# Side-chain chemistry at an antibody interface with a helix-turn-helix protein

The target is a Cro/C1-type helix-turn-helix DNA-binding domain-containing protein from Treponema: MKMKSCTRNNYSEFIEFEIQDVVSKNVKRCVAQSGYTAEELSYRTNLSVATINRLKAGQNLSFHSLSALADALGKDWRVFFA

The starting binder is an antibody Fv: VH: QVQLVQSGAEVKKPGASVKVSCKGSGYTFSKYAYHWVRQAPGQRLEWIGEILALYGETKYNQKFKGRVTLTVDISASTAYMELSSLRSEDTAVYYCARSLSPTDFRTLGIWGQGTLVTVSS VL: DVVMTQSPLSLPVTPGEPASISCRSSQSLVIDPDDLYLNWYLQKPGQSPQLLIYGVSNRFSGVPDRFSGSGSGTDFTLKISRVEAEDVGVYYCMQTFKIPRTFGQGTKVEIK

Folding the sequences together gives this model.
Amino acid sequence: MKMKSCTRNNYSEFIEFEIQDVVSKNVKRCVAQSGYTAEELSYRTNLSVATINRLKAGQNLSFHSLSALADALGKDWRVFFA
Amino acid sequence: QVQLVQSGAEVKKPGASVKVSCKGSGYTFSKYAYHWVRQAPGQRLEWIGEILALYGETKYNQKFKGRVTLTVDISASTAYMELSSLRSEDTAVYYCARSLSPTDFRTLGIWGQGTLVTVSS
Amino acid sequence: DVVMTQSPLSLPVTPGEPASISCRSSQSLVIDPDDLYLNWYLQKPGQSPQLLIYGVSNRFSGVPDRFSGSGSGTDFTLKISRVEAEDVGVYYCMQTFKIPRTFGQGTKVEIK
Repeated sequence: MKMKSCTRNNYSEFIEFEIQDVVSKNVKRCVAQSGYTAEELSYRTNLSVATINRLKAGQNLSFHSLSALADALGKDWRVFFA
Repeated sequence: QVQLVQSGAEVKKPGASVKVSCKGSGYTFSKYAYHWVRQAPGQRLEWIGEILALYGETKYNQKFKGRVTLTVDISASTAYMELSSLRSEDTAVYYCARSLSPTDFRTLGIWGQGTLVTVSS
Repeated sequence: DVVMTQSPLSLPVTPGEPASISCRSSQSLVIDPDDLYLNWYLQKPGQSPQLLIYGVSNRFSGVPDRFSGSGSGTDFTLKISRVEAEDVGVYYCMQTFKIPRTFGQGTKVEIK
């Protein structure tokens, strides 16, 4: 669906984009507040730096990667969706 | 050339402690994690723990937590493993290993030559 | 702990023949595309272990292309397309998904 002239029945794609944007903003905020570098988070979470960067972009989310990030940051996972 | 050189073999009595050193050369020591692995005679490899050199952050096998301490001395390019309250079943070859890269701390890339620790009465 | 189970435990081979080693984990080791938590090591007689394969299928620097790794989920395989005399030793798979990190029992490859 194009942002300006989309088909009227792309509701799931629109919702997915909105969720990605919300998660991206919240993850970036929590990571910035932590002061951890990407390398430190990679070590603490046992995730690759590439996966950390995808989480910051709200992309390729998994229950495992989000829960690992929440644990490493000492946050409730729900903050990523607020 | 990248290498890890470990301290020499040790013979200890039960209840004693041992501290094994692992000196890295040919690369920037602080950019890596250092793992410790042991191998008892005829047994599989057993992971003891790891330390992220720059920050001193550790992860331990719970089996050894309370008896093992991992440290680094960045200025000496050396990692250390200290194992206390030794028992005869701690007799093994102890290896250090450097992580694969500054961005993959989990893969054991380069290994030391091993240090035999013998615990006997 | 994640249990790693190798088979066979002993693998006598004739030089020039292929060899295949299986490794199964008690939990999936492939979670996200960039997080592949299975490595292979070779311990030649009297030597320290050396890295062969990381992230399921990536050959470490200097490892000959006759070695290949594959697998997904809980089932992983190391293949040697044509075994050479220098390939003898004990092969270990290792998972890095959970603490403690754990190894398989080892597969002893030897010339028959």

Numbering is sequential along each chain and follows no antibody scheme. The heavy chain meets a target helix bearing Glu39, Glu40, Tyr43 and Arg44. The light chain covers the target's adjoining loop, Asn46 to Ser48, and reaches its helical residues Ala50, Thr51, Arg54 and His64.

All structures and binding outcomes here come from a model, and none has been measured. Each step applies several swaps to the template, meaning the best design so far.

## The Ser48 loop and the neighbouring helix

Step 1 combines heavy-chain Ala33Val and Leu52Tyr with light-chain Asp35Leu, and is predicted to weaken binding. Both enlarged heavy-chain residues lie against target Tyr43. Light-chain Asp35, however, hydrogen-bonds to target Ser48 and Thr51 in the template, whereas leucine has no polar side-chain atoms and finds no lasting partner. That loss is a plausible cause, and the starting design remains the template.

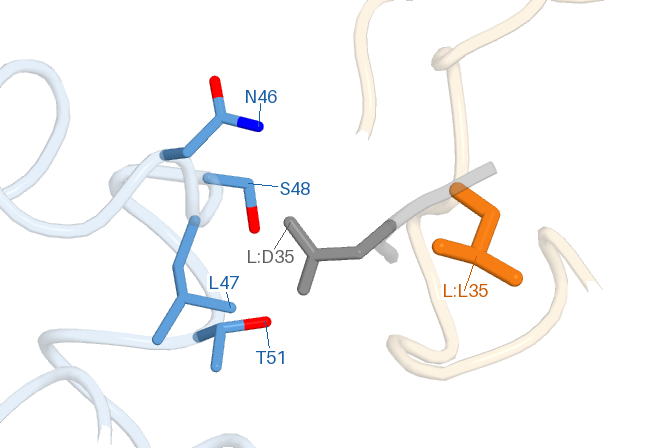
Light-chain Asp35Leu, with the old side chain gray, the new one orange, and target Asn46, Leu47, Ser48 and Thr51 blue. Throughout, dashed lines are the polar contacts of just the one model drawn; a bond that most other predictions lack is treated as absent in the text.

In step 2, heavy-chain Glu50Asp and Lys59Ala accompany light-chain Asp35Tyr, and predicted binding is far weaker. The model cannot place this variant reliably, so only the old contacts offer clues. Alanine cannot reproduce the lysine's hydrogen bond to the target Tyr43 backbone, and a bulky tyrosine probably fits poorly where the aspartate meets target Ser48.

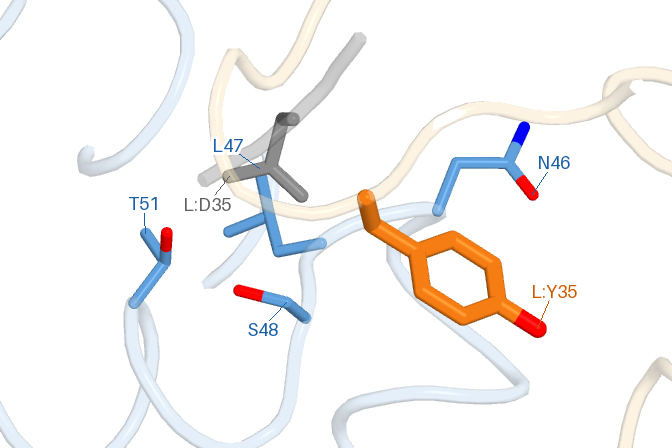
Light-chain Asp35Tyr beside target Leu47, Ser48 and Thr51.

Step 3 pairs heavy-chain Tyr55Arg with light-chain Asp32Asn and is predicted to strengthen binding. Where tyrosine simply rests against target Glu40, arginine adds a salt bridge and also reaches target Tyr36. The light-chain swap trades a hydrogen bond to target Ser62 for one to Thr51. Charge pairing is an attractive explanation, although neither swap is tested alone. Both enter the template.

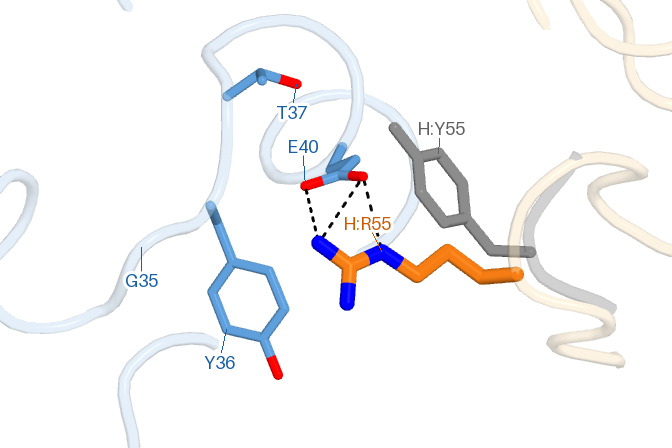
Heavy-chain Tyr55Arg with target Gly35, Tyr36 and Glu40.

## The heavy-chain loops around Tyr43

Heavy-chain Glu57Asp and Arg106Tyr, in step 4, are expected to hurt. The shorter aspartate keeps the salt bridge to target Arg44 but no longer lies along that residue. Tyrosine stays against target Asn46 yet lacks the arginine's hydrogen bond to the target Leu47 backbone. Either loss could matter, and the template is unchanged.

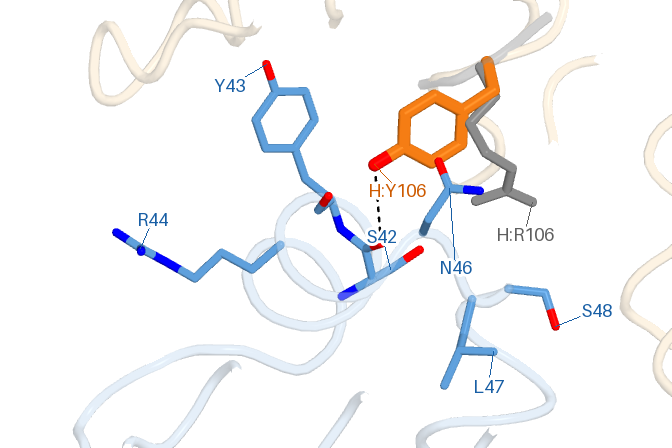
Heavy-chain Arg106Tyr near target Ser42, Asn46 and Leu47.

With heavy-chain Leu54Ser and Thr103Asp plus light-chain Val56Ile, the step 5 design is more likely to bind, by the model. The contacts do not explain why. Serine, like leucine, only grazes target Glu40, and the light-chain position has no stable contact in either form. Aspartate preserves the threonine's contact with target Val49 while bringing a like charge near Glu39. All three swaps are carried forward.

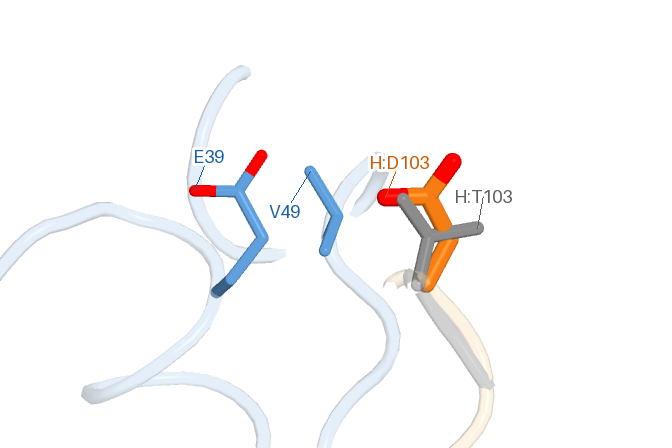
Heavy-chain Thr103Asp with target Glu39 and Val49.

Step 6 introduces heavy-chain Ile51Leu, Leu52Asn and Phe105Ile, which are predicted to weaken binding greatly. No dependable structure emerges. In the template, heavy-chain Leu52 and Phe105 both press against target Tyr43, which heavy-chain Ile51 hardly reaches. Making one neighbour polar and reshaping another may deprive the ring of a snug nonpolar setting.

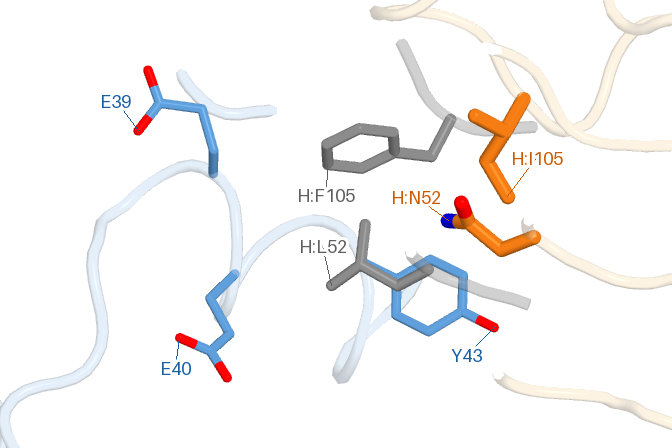
Heavy-chain Phe105Ile and Leu52Asn around target Glu39, Glu40 and Tyr43.

Step 7 makes the heavy-chain swaps Glu50Lys, Lys59Val and Phe105Pro, and predicted binding is about the same. Valine gives up the hydrogen bond to the target Tyr43 backbone, but the incoming lysine supplies one, which suggests compensation. Proline keeps the phenylalanine's contact with target Tyr43 and touches Ser42 in place of Glu39. These swaps are not adopted.

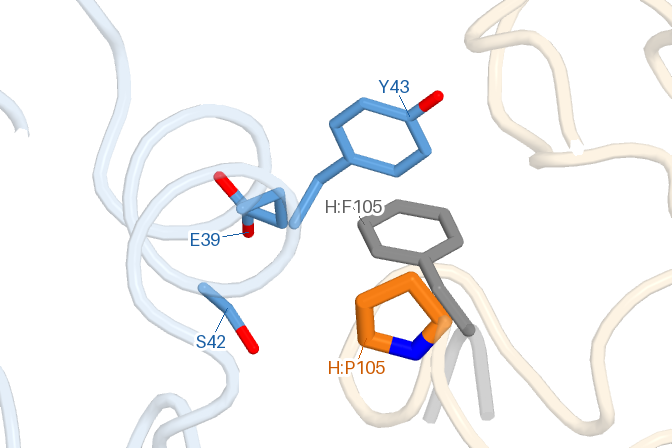
Heavy-chain Phe105Pro beside target Glu39, Ser42 and Tyr43.

## Both chains, from Tyr43 to Arg54

In step 8, heavy-chain Ala33Val and Arg106Thr join light-chain Asp34Tyr, a combination predicted to be very harmful. The variant's placement is uncertain. Tyrosine cannot keep the aspartate's salt bridge with target Arg54, and threonine is probably too short to reach the target Leu47 backbone as arginine does. The effect of valine beside target Tyr43 cannot be separated from these changes.

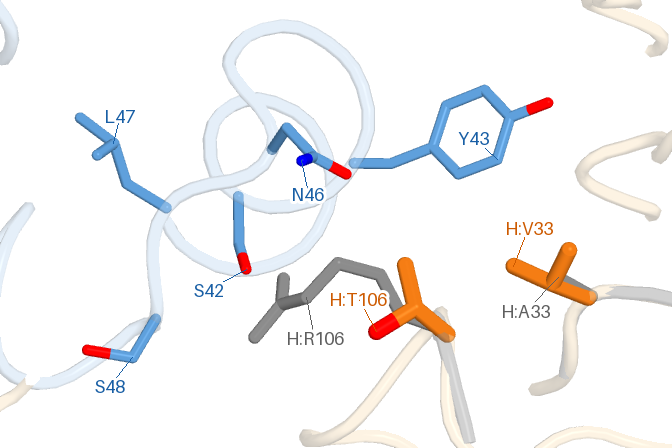
Heavy-chain Arg106Thr and Ala33Val in an overlay with target Tyr43, Asn46 and Leu47.

Heavy-chain Glu50Val and Glu57Asp come with light-chain Asp35Tyr in step 9, and predicted binding is much weaker. Again the model settles on no clear arrangement. The template's two glutamates lie against target Tyr43, and its aspartate bonds to target Ser48 and Thr51. As in steps 1 and 2, losing that aspartate accompanies a poorer prediction, which suggests that its small, hydrogen-bonding side chain matters.

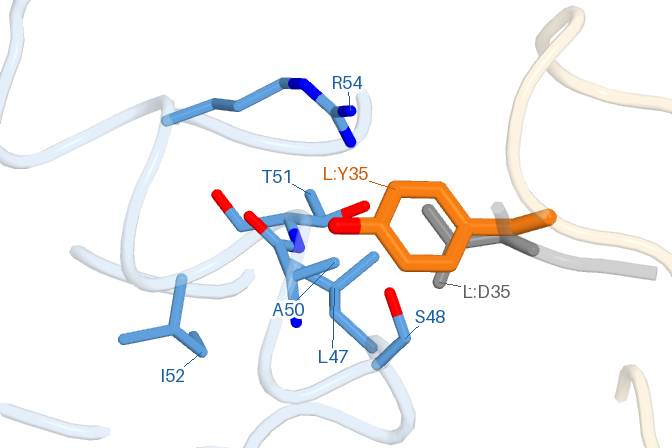
Light-chain Asp35Tyr overlaid near target Leu47, Ser48 and Thr51.

Step 10, heavy-chain Ile51Tyr with Phe105Arg, is expected to hurt considerably. Tyrosine loses the isoleucine's marginal contact with target Tyr43. Arginine still touches that ring but loses contact with target Glu39, forming no salt bridge despite the opposite charge. Heavy-chain Glu57 also disengages from target Tyr43, so the pair may disturb the surrounding fit more than new hydrogen bonds elsewhere can repay.

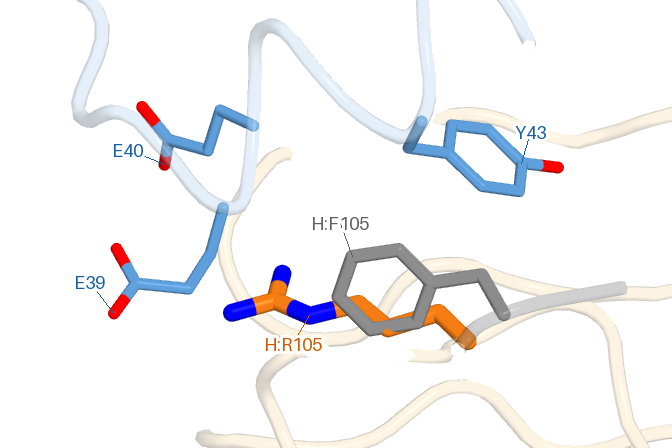
Heavy-chain Phe105Arg with target Glu39, Glu40 and Tyr43.

The light-chain swaps Asp34Ser and Tyr37Ala make the step 11 design far less likely to bind, by the model. Serine hydrogen-bonds to target Ser48, Thr51 and Arg54, but lacks the aspartate's salt bridge to Arg54 and its contact with Ala50. Alanine loses both the tyrosine's packing against target Asn46 and its bond to that residue's backbone. Extra neutral hydrogen bonds apparently cannot make up for losing a charge and a ring together.

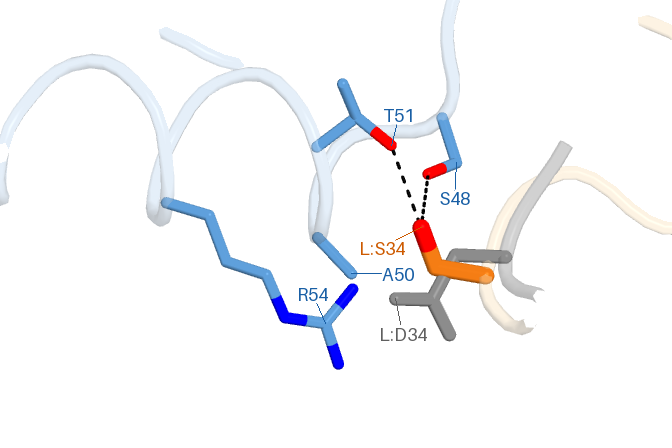
Light-chain Asp34Ser among target Ser48, Ala50, Thr51 and Arg54.

## The helix face from Glu39 to Tyr43

Step 12 brings together heavy-chain Ala33Val and Phe105Pro with light-chain Lys98Gln, and predicted binding is stronger. Valine retains the alanine's contact with target Tyr43 and offers more nonpolar surface, while proline again sits against target Ser42 and Tyr43. Glutamine, like lysine, only brushes target Asn46.

Nearby, heavy-chain Ser54 gains a hydrogen bond to target Glu40 and heavy-chain Arg106 bonds to target Ser42, although heavy-chain Glu57 loses some packing. Proline may favor a useful loop shape, but it and valine have each appeared in steps without a gain, so the credit belongs to the combination. This design becomes the template.

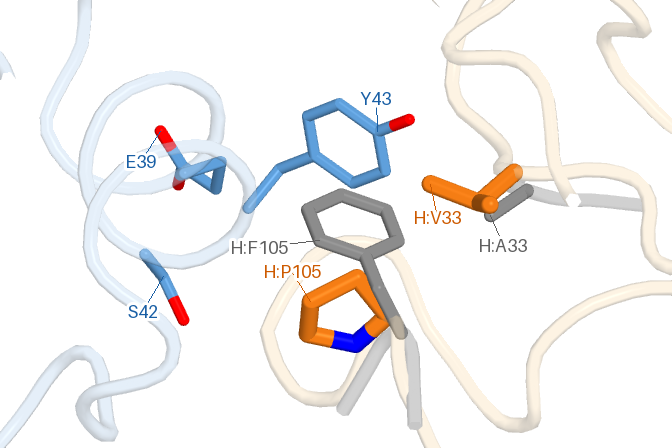
Heavy-chain Phe105Pro and Ala33Val around target Glu39, Ser42 and Tyr43.

Heavy-chain Arg55Tyr and light-chain Pro33Glu, in step 13, are predicted to be harmful. Tyrosine still contacts target Tyr36 and hydrogen-bonds to Glu40, but the arginine's salt bridge and its bond to the target Gly35 backbone disappear. Glutamate gains a salt bridge to target Arg54 where proline had no lasting contact, evidently without offsetting the costs. Read alongside step 3, this supports keeping the arginine.

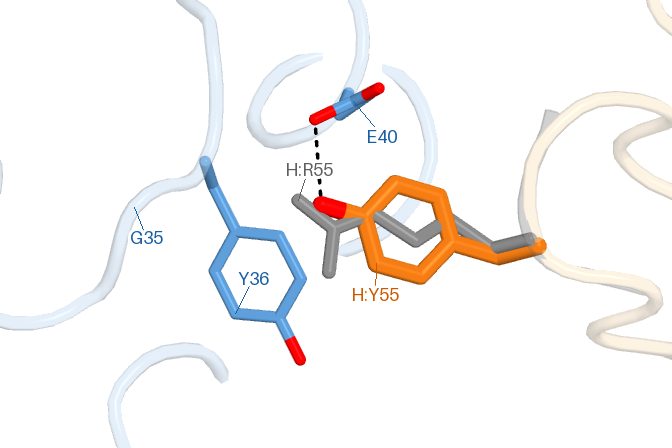
Heavy-chain Arg55Tyr beside target Gly35, Tyr36 and Glu40.

## Arg44, Asn46 and their surroundings

Step 14 combines heavy-chain Glu57Arg and Lys59Ala with light-chain Tyr37Phe, and is predicted to weaken binding sharply. Without a trustworthy structure, the explanation rests on the template. Arginine puts a positive charge where glutamate pairs with target Arg44, while the other swaps remove the amine and hydroxyl that bond to the target backbone at Tyr43 and Asn46.

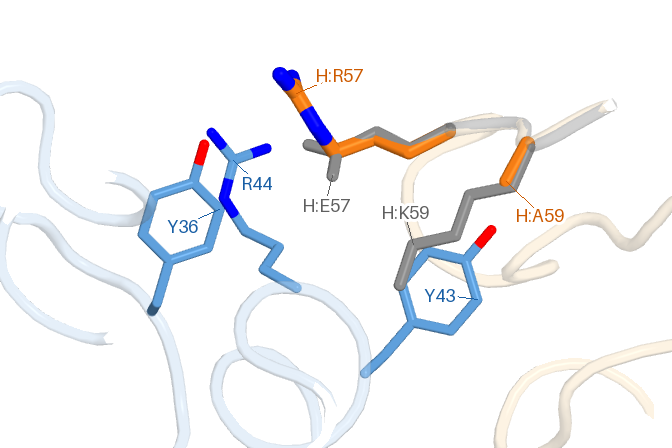
Heavy-chain Glu57Arg and Lys59Ala in an overlay with target Tyr36, Tyr43 and Arg44.

In step 15, heavy-chain Val33Ala accompanies light-chain Asp34Tyr and Phe97Leu, and predicted binding is far weaker. The antibody moves on the target, and none of the new residues holds a stable contact. Their predecessors engage target Tyr43, Arg54 and His64, respectively. As in steps 8 and 11, removing the light-chain aspartate that pairs with target Arg54 may cost the interface an anchor.

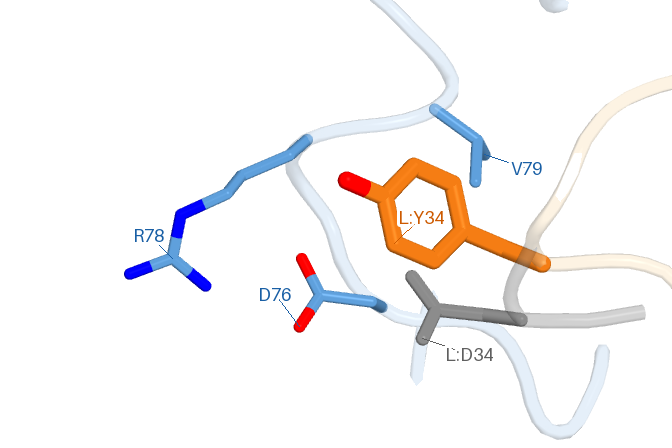
Light-chain Asp34Tyr, with the binders superimposed, near target Asp76, Arg78 and Val79.

Step 16 joins heavy-chain Glu57Arg and Lys59Gln to light-chain Arg101His and is expected to hurt badly. The new arginine sits close to target Arg44, replacing a salt bridge with probable repulsion. Glutamine loses the lysine's bond to the target Tyr43 backbone, and histidine loses the longer arginine's bond to target Asn46. Hydrogen bonds gained elsewhere do not appear to compensate.

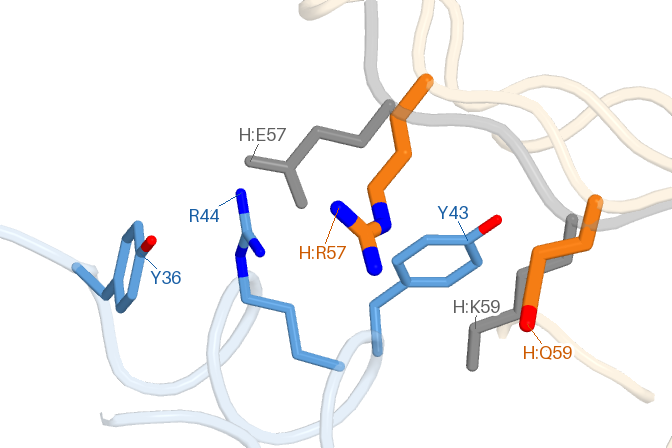
Heavy-chain Glu57Arg and Lys59Gln with target Tyr36, Tyr43 and Arg44.

Heavy-chain Leu52Val and Thr58Tyr leave the step 17 design much less likely to bind, by the model. Leucine spans target Glu40 and Tyr43, whereas the shorter valine reaches only Tyr43. Tyrosine loses the threonine's faint contact with that ring. Heavy-chain Ser54 and Arg55 also lose their hydrogen bonds to target Glu40 and Gly35, respectively, suggesting a disturbance that spreads along the loop. The template stands.

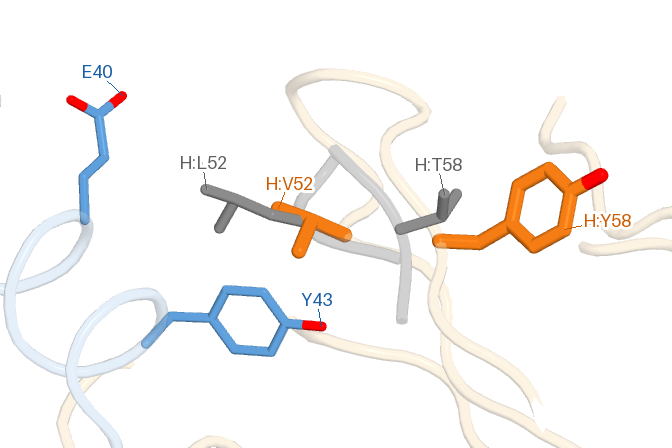
Heavy-chain Leu52Val and Thr58Tyr near target Glu40 and Tyr43.

## The whole interface

The best design overall is the one from step 12: VH: QVQLVQSGAEVKKPGASVKVSCKGSGYTFSKYVYHWVRQAPGQRLEWIGEILASRGETKYNQKFKGRVTLTVDISASTAYMELSSLRSEDTAVYYCARSLSPDDPRTLGIWGQGTLVTVSS VL: DVVMTQSPLSLPVTPGEPASISCRSSQSLVINPDDLYLNWYLQKPGQSPQLLIYGISNRFSGVPDRFSGSGSGTDFTLKISRVEAEDVGVYYCMQTFQIPRTFGQGTKVEIK

It carries heavy-chain Ala33Val, Leu54Ser, Tyr55Arg, Thr103Asp and Phe105Pro, with light-chain Asp32Asn, Val56Ile and Lys98Gln. Its predicted binding is far stronger than that of the starting design, and its interface is modelled with confidence.

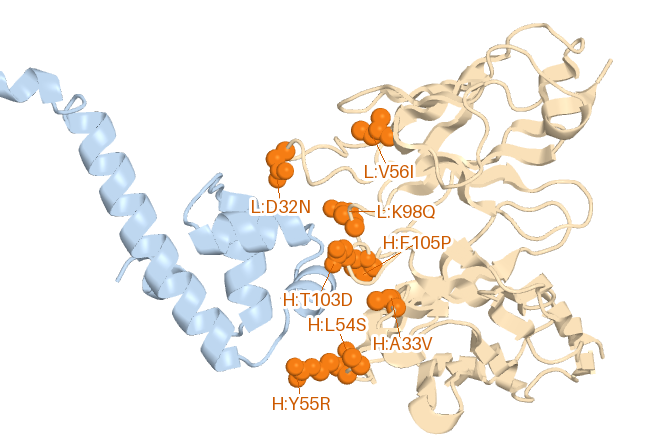
The final complex, with the target pale blue, the binder pale orange and side chains that differ from the start as orange spheres.

Because the swaps come in groups, the needs of single positions remain inferences. Around target Tyr43, the predictions favor nonpolar packing from heavy-chain Val33, Leu52 and Pro105. They also favor a hydrogen-bond donor for its backbone, supplied by heavy-chain Lys59 or, in one combination, by lysine at heavy-chain position 50.

Further out, they favor complementary charges: heavy-chain Arg55 against target Glu40, heavy-chain Glu57 against target Arg44, and light-chain Asp34 against target Arg54. The target loop is best served by well-placed polar groups, with light-chain Asp35 bonding to target Ser48 and Thr51, light-chain Tyr37 and Arg101 holding target Asn46, and the long heavy-chain Arg106 reaching the target backbone.

The predictions disfavor combinations that replace light-chain Asp34 or Asp35 with neutral residues, put a positive charge opposite target Arg44, shorten heavy-chain Leu52 or make it polar, or place isoleucine or arginine at heavy-chain position 105. Above all, they favor preserving the existing salt bridges and loop contacts, since a new hydrogen bond elsewhere seldom makes up for their loss.